Student: The target is bacterial large ribosomal subunit protein bL9.

Its sequence is: MQVIMTATGEVKQVPNGYARNYLLPHKLATAATPEAIVQADAQQAQRAADQAAQQSVYSALAAKVAGTTVTYEVKASEAGRLFRAVHAEDIVGQLQSQGIVVPALSVTVPPIKQVGAYEATLRLPDQPACHFTVTIIAQ

The starting minibinder is: SDDEEEDRREVLKLSHQAFVLIQLLQEPDSEKAIKKLEKALRKLRKIARKIKGKSPKLYKAAKQVIRMAKKALKKARKRMRKSQ

Here is the predicted structure of the unmutated complex.
């Protein structure tokens, strides 16, 4: 019996008893009628198109960030110790001031307490981690 | 906790959906893309209310995406009226 798997939208050939006694009653699959197959194929094509659009957007964003140096001026002591630690949220704000908008919670960095150069990481779905430099200087 | 991790995952999922839709609205607008972003915005508002007072960092992130989506929708609706 052909069924359409609810979780994936995949059309599968399965044993009749498995479909009738498990998959269909538990709504883990639906019957693969010709109309249902057409609808499942259209939904799968739409999901693939949405995924491709997301990857195109994020690939371009990663390339833009990789070419950027983020400089953040903050109050520091004469020894270069920061009055307040710099966190990922502050770096996101600095990216935004340069016209670079990133998704929520996509930037990771250890808390920065001293002037200097640090590596921050941009993580996007299904993309390699993108590393970029943050330079913290005294005001 | 498992509940806080589920909330984080949902915020990130909705934020990525909204972010991509916002970028696509910078091209010729479509009613379909606008409706998808409005749906994502409604879901973001719901989760933001759930996490208010519980997860300040996550709440602030959700509010930022909500503001971005509202601005993008306003611009997209204005552009569509002008093109008619």
């Amino acid at each position: 019996m052909q069924v359409i798997m609810t979780a994936t939208g995949e059309v599968k050939q399965v044993p009749n008893g498995y479909a009738r006694n498990y998959l269909l009653p538990h709504k883990l699959a639906t019957a693969a009628t010709p109309e249902a197959i057409v609808q499942a194929d259209a939904q799968q094509a739409q999901r693939a198109a949405d995924q491709a659009a997301q990857q195109s957007v994020y690939s371009a964003l990663a390339a833009k960030v990789a070419g950027t140096t983020v400089t953040y001026e903050v109050k520091a002591s004469e020894a270069g110790r920061l009055f307040r630690a710099v966190h990922a949220e502050d770096i996101v704000g600095q990216l935004q001031s340069q016209g670079i908008v990133v998704p929520a919670l996509s930037v990771t960095v250890p808390p920065i307490k001293q002037v200097g150069a640090y590596e921050a990481t941009l993580r996007l779905p299904d993309q390699p981690a993108c590393h970029f430099t943050v330079t913290i200087i005294a005001q | 906790s498992d509940d806080e991790e589920e909330d984080r995952r949902e915020v990130l999922k909705l934020s990525h959906q909204a972010f991509v839709l916002i970028q696509l609205l910078q091209e010729p607008d479509s009613e379909k893309a606008i409706k998808k972003l409005e749906k994502a915005l409604r879901k973001l508002r719901k989760i933001a209310r759930k996490i208010k007072g519980k997860s300040p960092k996550l709440y602030k992130a959700a509010k930022q995406v909500i503001r971005m989506a509202k601005k993008a929708l306003k611009k997209a609706r204005k552009r569509m009226r002008k093109s008619q």

Tutor: Every structure and outcome here is a computed prediction, plausible but not verified by measurement.

Student: Would a binder with H16->L outcompete the starting design for the target?

Tutor: Yes, it is predicted to. On binder helix 1, H16 hydrogen-bonds to the target's Y58 and rests against Y58, P103 and P125. Leucine gives up the hydrogen bond but keeps Y58 and P125, whose rings probably suit a nonpolar neighbour. Elsewhere, the binder's V11 and L58 reach target L105, and its Q64 hydrogen-bonds to the backbone of target V102. The edit is carried forward.

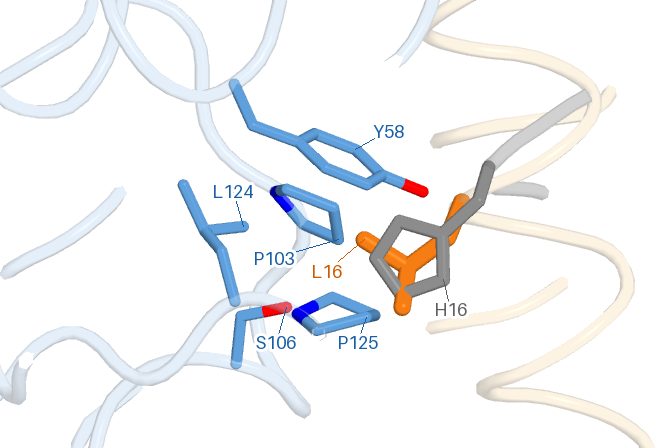
H16->L near target Y58, P103 and P125, with the old side chain gray, the new one orange and target residues blue. Dashes in these pictures mark polar contacts in a single prediction; some don't hold up in repeat predictions, and the text doesn't count them.

Student: Should I expect A61->I to leave binding intact, or change it?

Tutor: Expect a large change for the worse. A61, on binder helix 3, sits against target L105, and with isoleucine the binder has no reliable placement. There is probably room for a methyl group but not a bulky, branched side chain. Alanine stays.

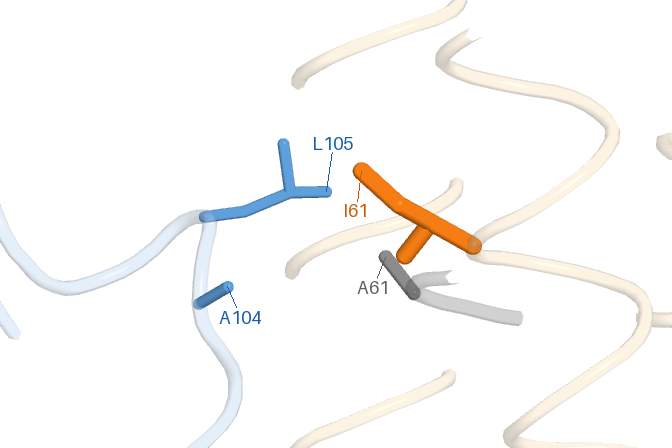
A61->I beside target A104 and L105.

Student: Does the binder bind better with L12->D?

Tutor: No, predicted binding is far worse. L12, on binder helix 1, also lies against target L105, and the aspartate candidate finds no convincing bound arrangement. Pressing a charge against a leucine likely costs hydration and offers nothing in return. The edit is dropped.

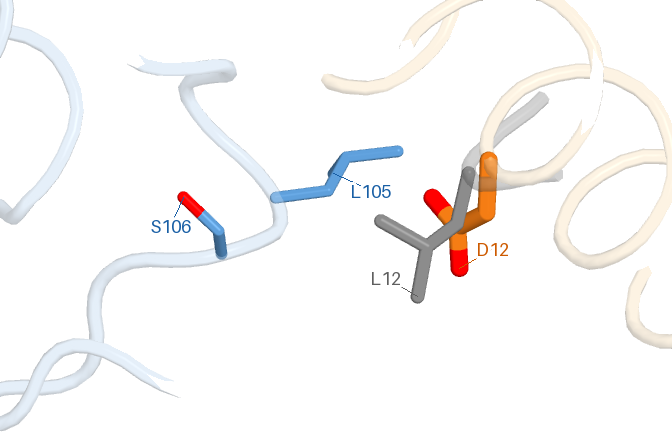
L12->D beside target L105 and S106.

Student: Would R8->E + K60->R outcompete the best design so far?

Tutor: No, it is predicted to lose heavily. Position 8, on binder helix 1, only grazes target L105 with either residue. On helix 3, K60 brushes target E89, while R60 has no lasting partner in this candidate. The binder's Q64 also loses its hydrogen bonds to the backbone of target V102 and A104. This pairing cannot tell us which edit is responsible, and it is set aside.

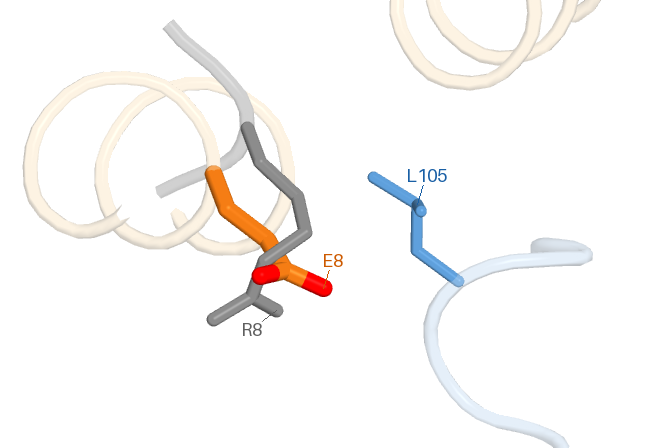
R8->E near target L105.

Student: Should I expect R8->A to change binding?

Tutor: Yes, much for the worse in the prediction. Alanine loses the faint touch on target L105, and the binder shifts. Its L12 meets target S106 and its S15 and L16 meet P103, while its V20 leaves Q54 and Y58 and its Q23 leaves V57. R8 stays, and evidently matters more than its slight contact explains.

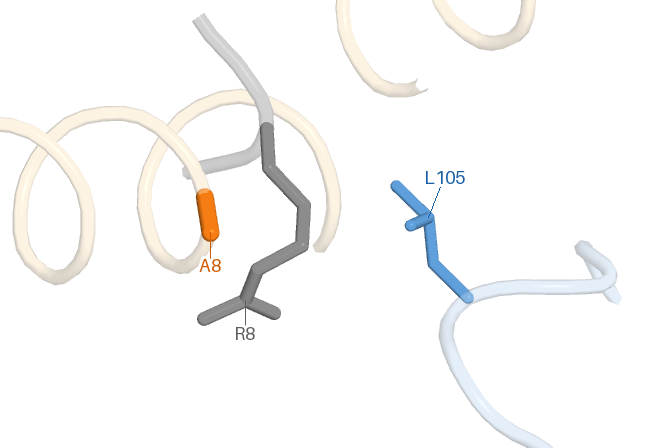
R8->A near target L105.

Student: Does the binder bind better with K60->R alone?

Tutor: Yes, it is predicted to. Where lysine only brushes target E89, arginine now lies against it and forms a salt bridge, perhaps helped by its longer reach and broad charged group. The binder's L24 also picks up target A53. The edit is carried forward, and it points to R8->E as the likely trouble in the earlier pair.

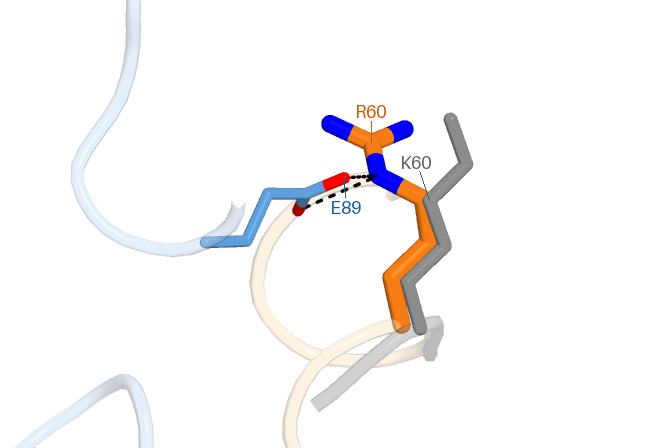
K60->R beside target E89.

Student: Would R8->K + V20->I outcompete the best design so far?

Tutor: No, it is expected to fall far behind. The binder's K8 settles against target L105. On helix 1, V20 touches target Q54, V57 and Y58, whereas isoleucine loses Q54. The binder shifts, gaining contact with target P103 and S106 while its F19 leaves V57 and L61 and its Q23 leaves V57. Neither edit can be singled out here, and neither is kept.

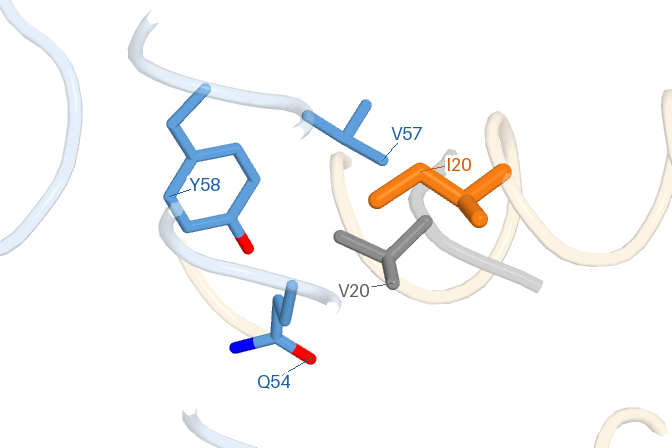
V20->I among target Q54, V57 and Y58.

Student: Should I expect V11->W to leave binding intact, or change it?

Tutor: Expect it to become much worse. V11, on binder helix 1, nestles against target L105, and with tryptophan no dependable complex emerges. The large indole ring probably cannot fit where the compact valine does, so valine remains.

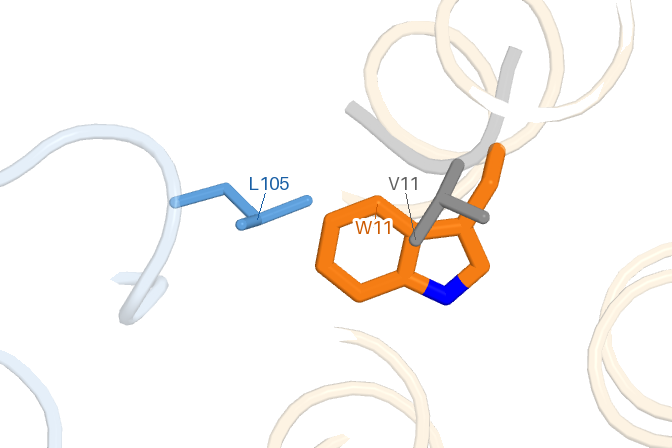
V11->W near target L105, with the candidate laid onto the earlier design's pose.

Student: Is binding better with Q23->N + L58->E?

Tutor: No, it is predicted to be worse. Binder position 23, on helix 1, still touches target V57, and position 58, on helix 3, still touches L105. However, the binder's V11 loses L105 and its F19 loses V57, despite gains at target P103 and V102. A charge beside the nonpolar L105 is a plausible cause, though the edits are not separated. The pair is discarded.

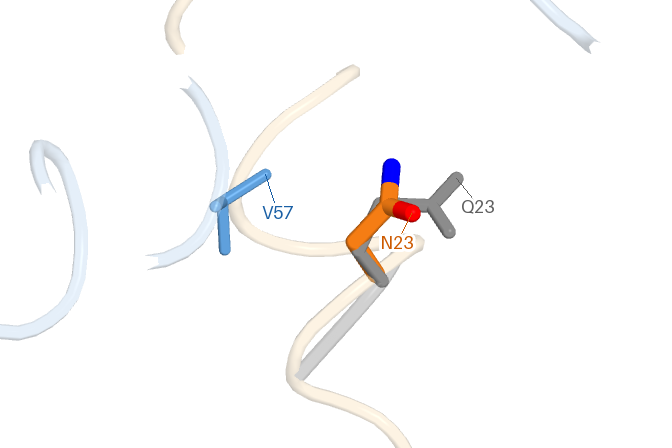
Q23->N beside target V57.

Student: Would R8->K alone outcompete the best design so far?

Tutor: No, it is predicted to lose by a wide margin. Arginine skims target L105, lysine makes no stable contact, and the binder's L24 comes away from target A53 and V57. Positive charge alone seems insufficient at position 8, although the contacts do not show why. Arginine stays.

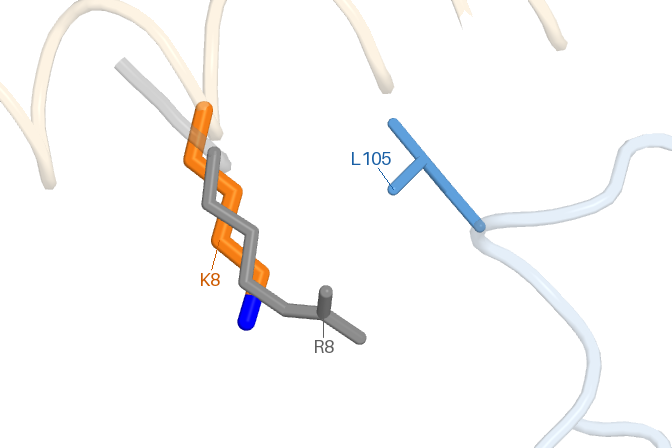
R8->K near target L105.

Student: Should I expect L58->V + R60->H to change binding?

Tutor: Yes, for the worse, as modelled. Valine no longer reaches target L105, histidine loses the salt bridge and packing with target E89, and the binder's L24 leaves A53 and V57. Both new side chains may be too short for the old partners, but their shares in the loss are unknown. Neither is kept.

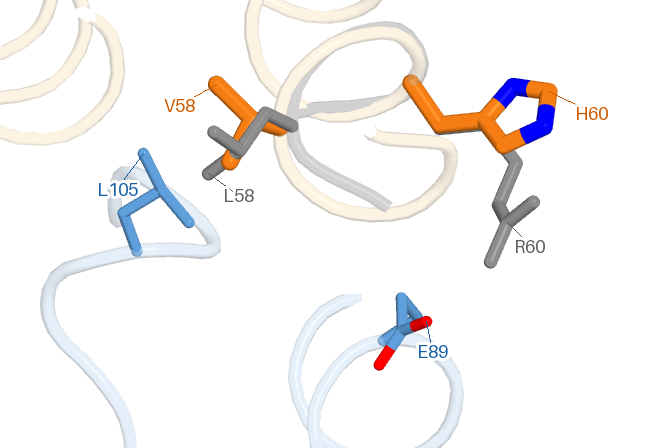
L58->V + R60->H with target L105 and E89.

Student: Does the binder bind better with R60->M?

Tutor: No, predicted binding is about the same. Methionine gives up the salt bridge to target E89 and finds no steady replacement. So the bridge looks dispensable, and it may not be the whole reason arginine improves on lysine. The best design so far keeps R60.

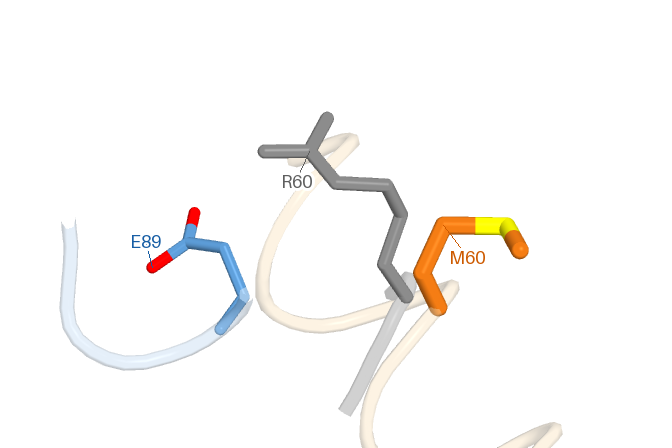
R60->M near target E89.

Student: Would L12->M outcompete the best design so far?

Tutor: Plausibly not; they look evenly matched in the prediction. Methionine keeps leucine's contact with target L105 and adds S106, without evident benefit. Set beside the aspartate result, this suggests that binder position 12 needs nonpolar character but allows some freedom of shape. Leucine stays.

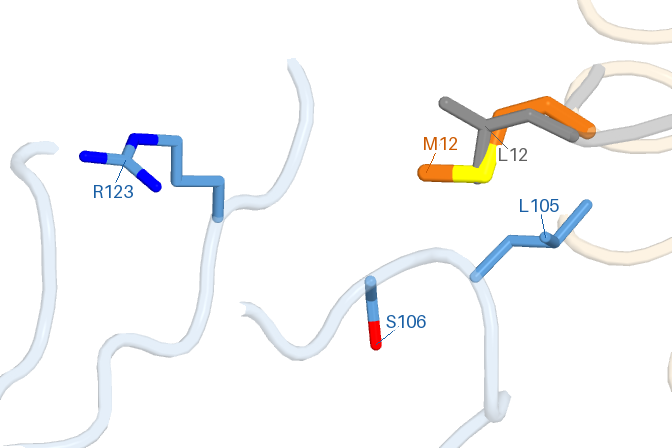
L12->M with target L105, S106 and R123.

Student: Should I expect V11->Y to leave binding intact, or change it?

Tutor: Expect a steep decline. Tyrosine trades valine's packing on target L105 for a hydrogen bond to the backbone of A104. The binder moves, its L12 sliding from target L105 to P103, S106 and P125, and its F19 leaving V57 and L61. As with tryptophan, a large ring seems not to fit, and the edit is dropped.

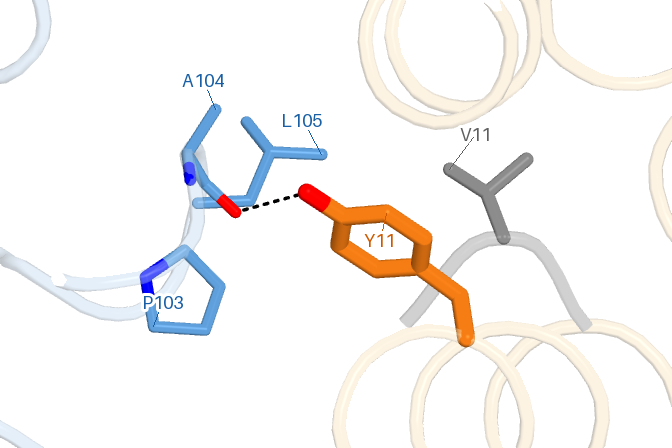
V11->Y beside target P103, A104 and L105.

Student: Does L24->I + R60->Q make the binder bind better?

Tutor: No, computed binding is far worse. L24, on binder helix 1, covers target A53 and V57, and isoleucine holds neither. Glutamine at 60 loses target E89. A salt bridge appears between K36, on binder helix 2, and target D50, but apparently cannot compensate. This candidate alone cannot divide the loss between its edits, and both are dropped.

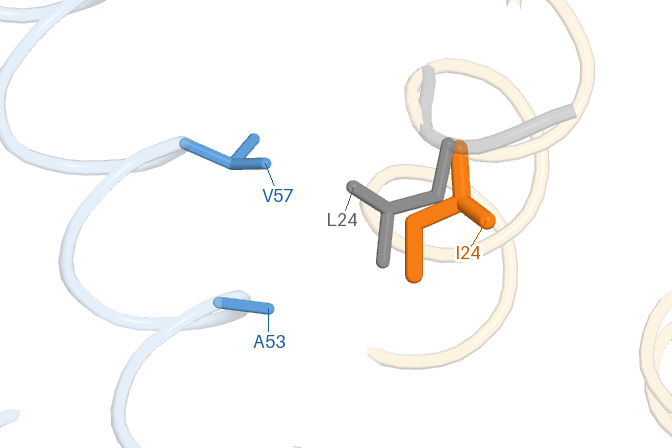
L24->I near target A53 and V57.

Student: Would L24->S + K36->R outcompete the best design so far?

Tutor: No, it is predicted to lose badly. Serine loses target A53 and V57, and arginine loses lysine's marginal contact with target D50. The binder shifts toward target P103 and S106, pulling its F19 off V57 and L61 and its V20 off Q54. A small polar residue at 24 may remove a nonpolar anchor, though K36->R could contribute. Neither is kept.

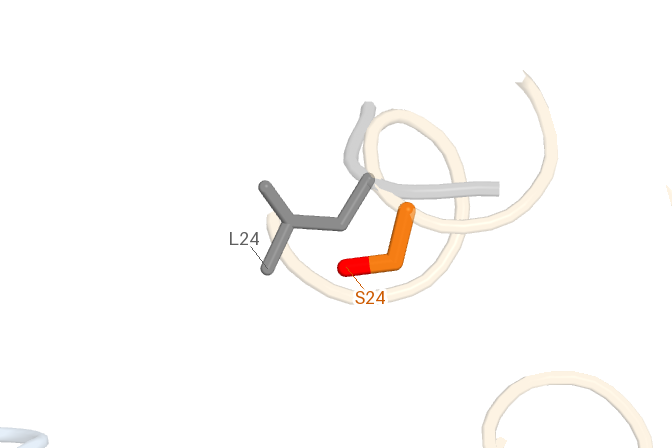
L24->S, with the old binder laid onto the new pose and no target residue close enough to draw.

Student: Should I expect L24->I alone to change binding?

Tutor: Yes, it is predicted to weaken it. Isoleucine only skims target A53 and no longer holds V57. It matches leucine in size but branches nearer the backbone, so shape probably matters here. The loss is smaller than with L24->I + R60->Q, suggesting that glutamine adds harm in that pair. Leucine stays.

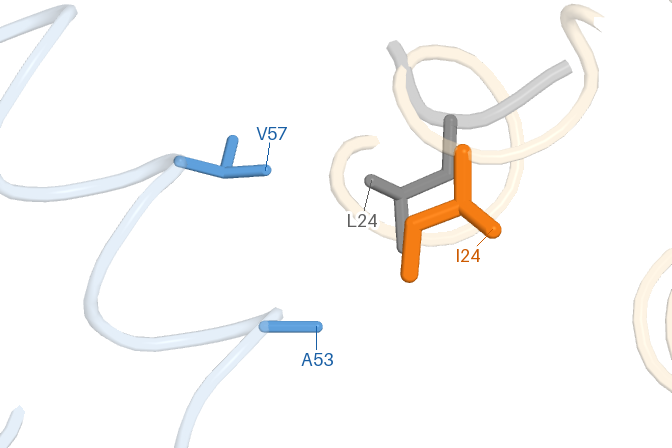
L24->I with target A53 and V57.

Student: Does the binder bind better with F19->V + Q23->N?

Tutor: Yes, predicted binding improves. On binder helix 1, F19 spans target V57, L61, V101 and P103, while valine sits on V101, V102 and P103. A turn along the helix, N23 keeps glutamine's contact with target V57, takes over L61 and hydrogen-bonds to the backbone of V101. The binder's S15 and L16 also gain target P103, and its I22 gains V101. Removing the ring may let the helix nestle closer and give asparagine access to the backbone. Neither edit appears alone, so the credit goes to the pair, and both are kept.

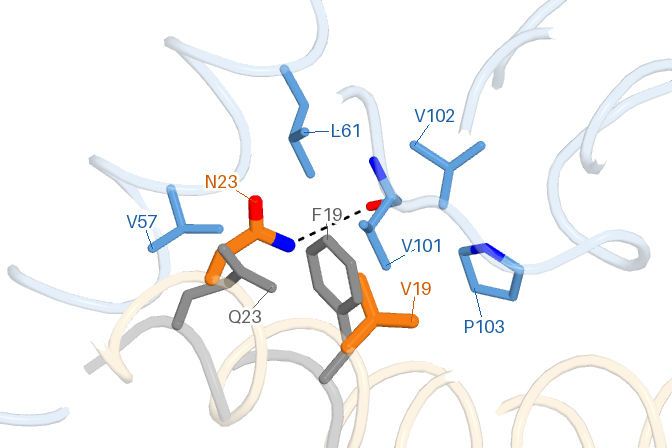
F19->V + Q23->N among target V57, L61, V101, V102 and P103.

Student: Which design is best overall?

Tutor: The one carrying H16->L + F19->V + Q23->N + K60->R, which is predicted to bind far better than the start and has a confidently modelled interface.

Its sequence is: SDDEEEDRREVLKLSLQAVVLINLLQEPDSEKAIKKLEKALRKLRKIARKIKGKSPKLYRAAKQVIRMAKKALKKARKRMRKSQ

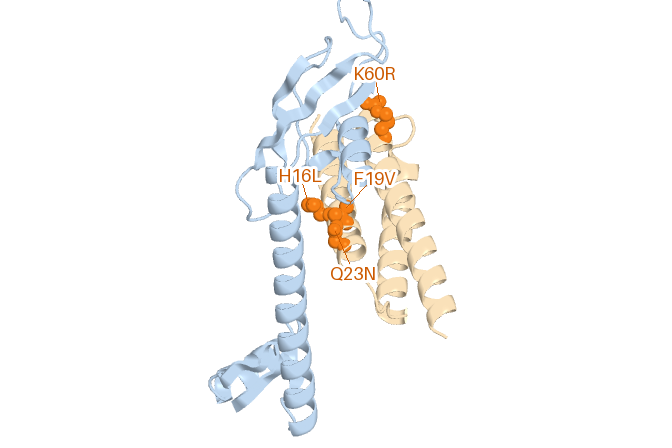
The whole final complex, with the target pale blue, the binder pale orange and side chains that differ from the start as orange spheres.

Student: What does this target want from a binder?

Tutor: The predictions favor a closely fitted, mostly nonpolar face on binder helices 1 and 3. Target L105 is surrounded by the binder's V11, L12, L58 and A61. The preference is for a compact side chain at 11, leucine or methionine at 12, a very small one at 61 and, less certainly, leucine at 58. Along helix 1, leucine at 16 suits target Y58, P103 and P125, while the binder's V20 and L24 cover the target helix around V57.

Polar groups are favored where they meet the target's backbone: binder N23, paired with the small V19, bonds to V101, and binder Q64 to V102 and A104. Arginine at 60 pairs with target E89, though methionine does about as well. Arginine at 8 is favored over every replacement tried, for reasons the contacts leave open.

The predictions argue against large rings at 11, bulk at 61, negative charge beside target L105 and replacing the leucine at 24. They also disfavor shifts that gain target P103 and S106 while loosening the hold around V57: the preferred binder holds that loop region and that helix together.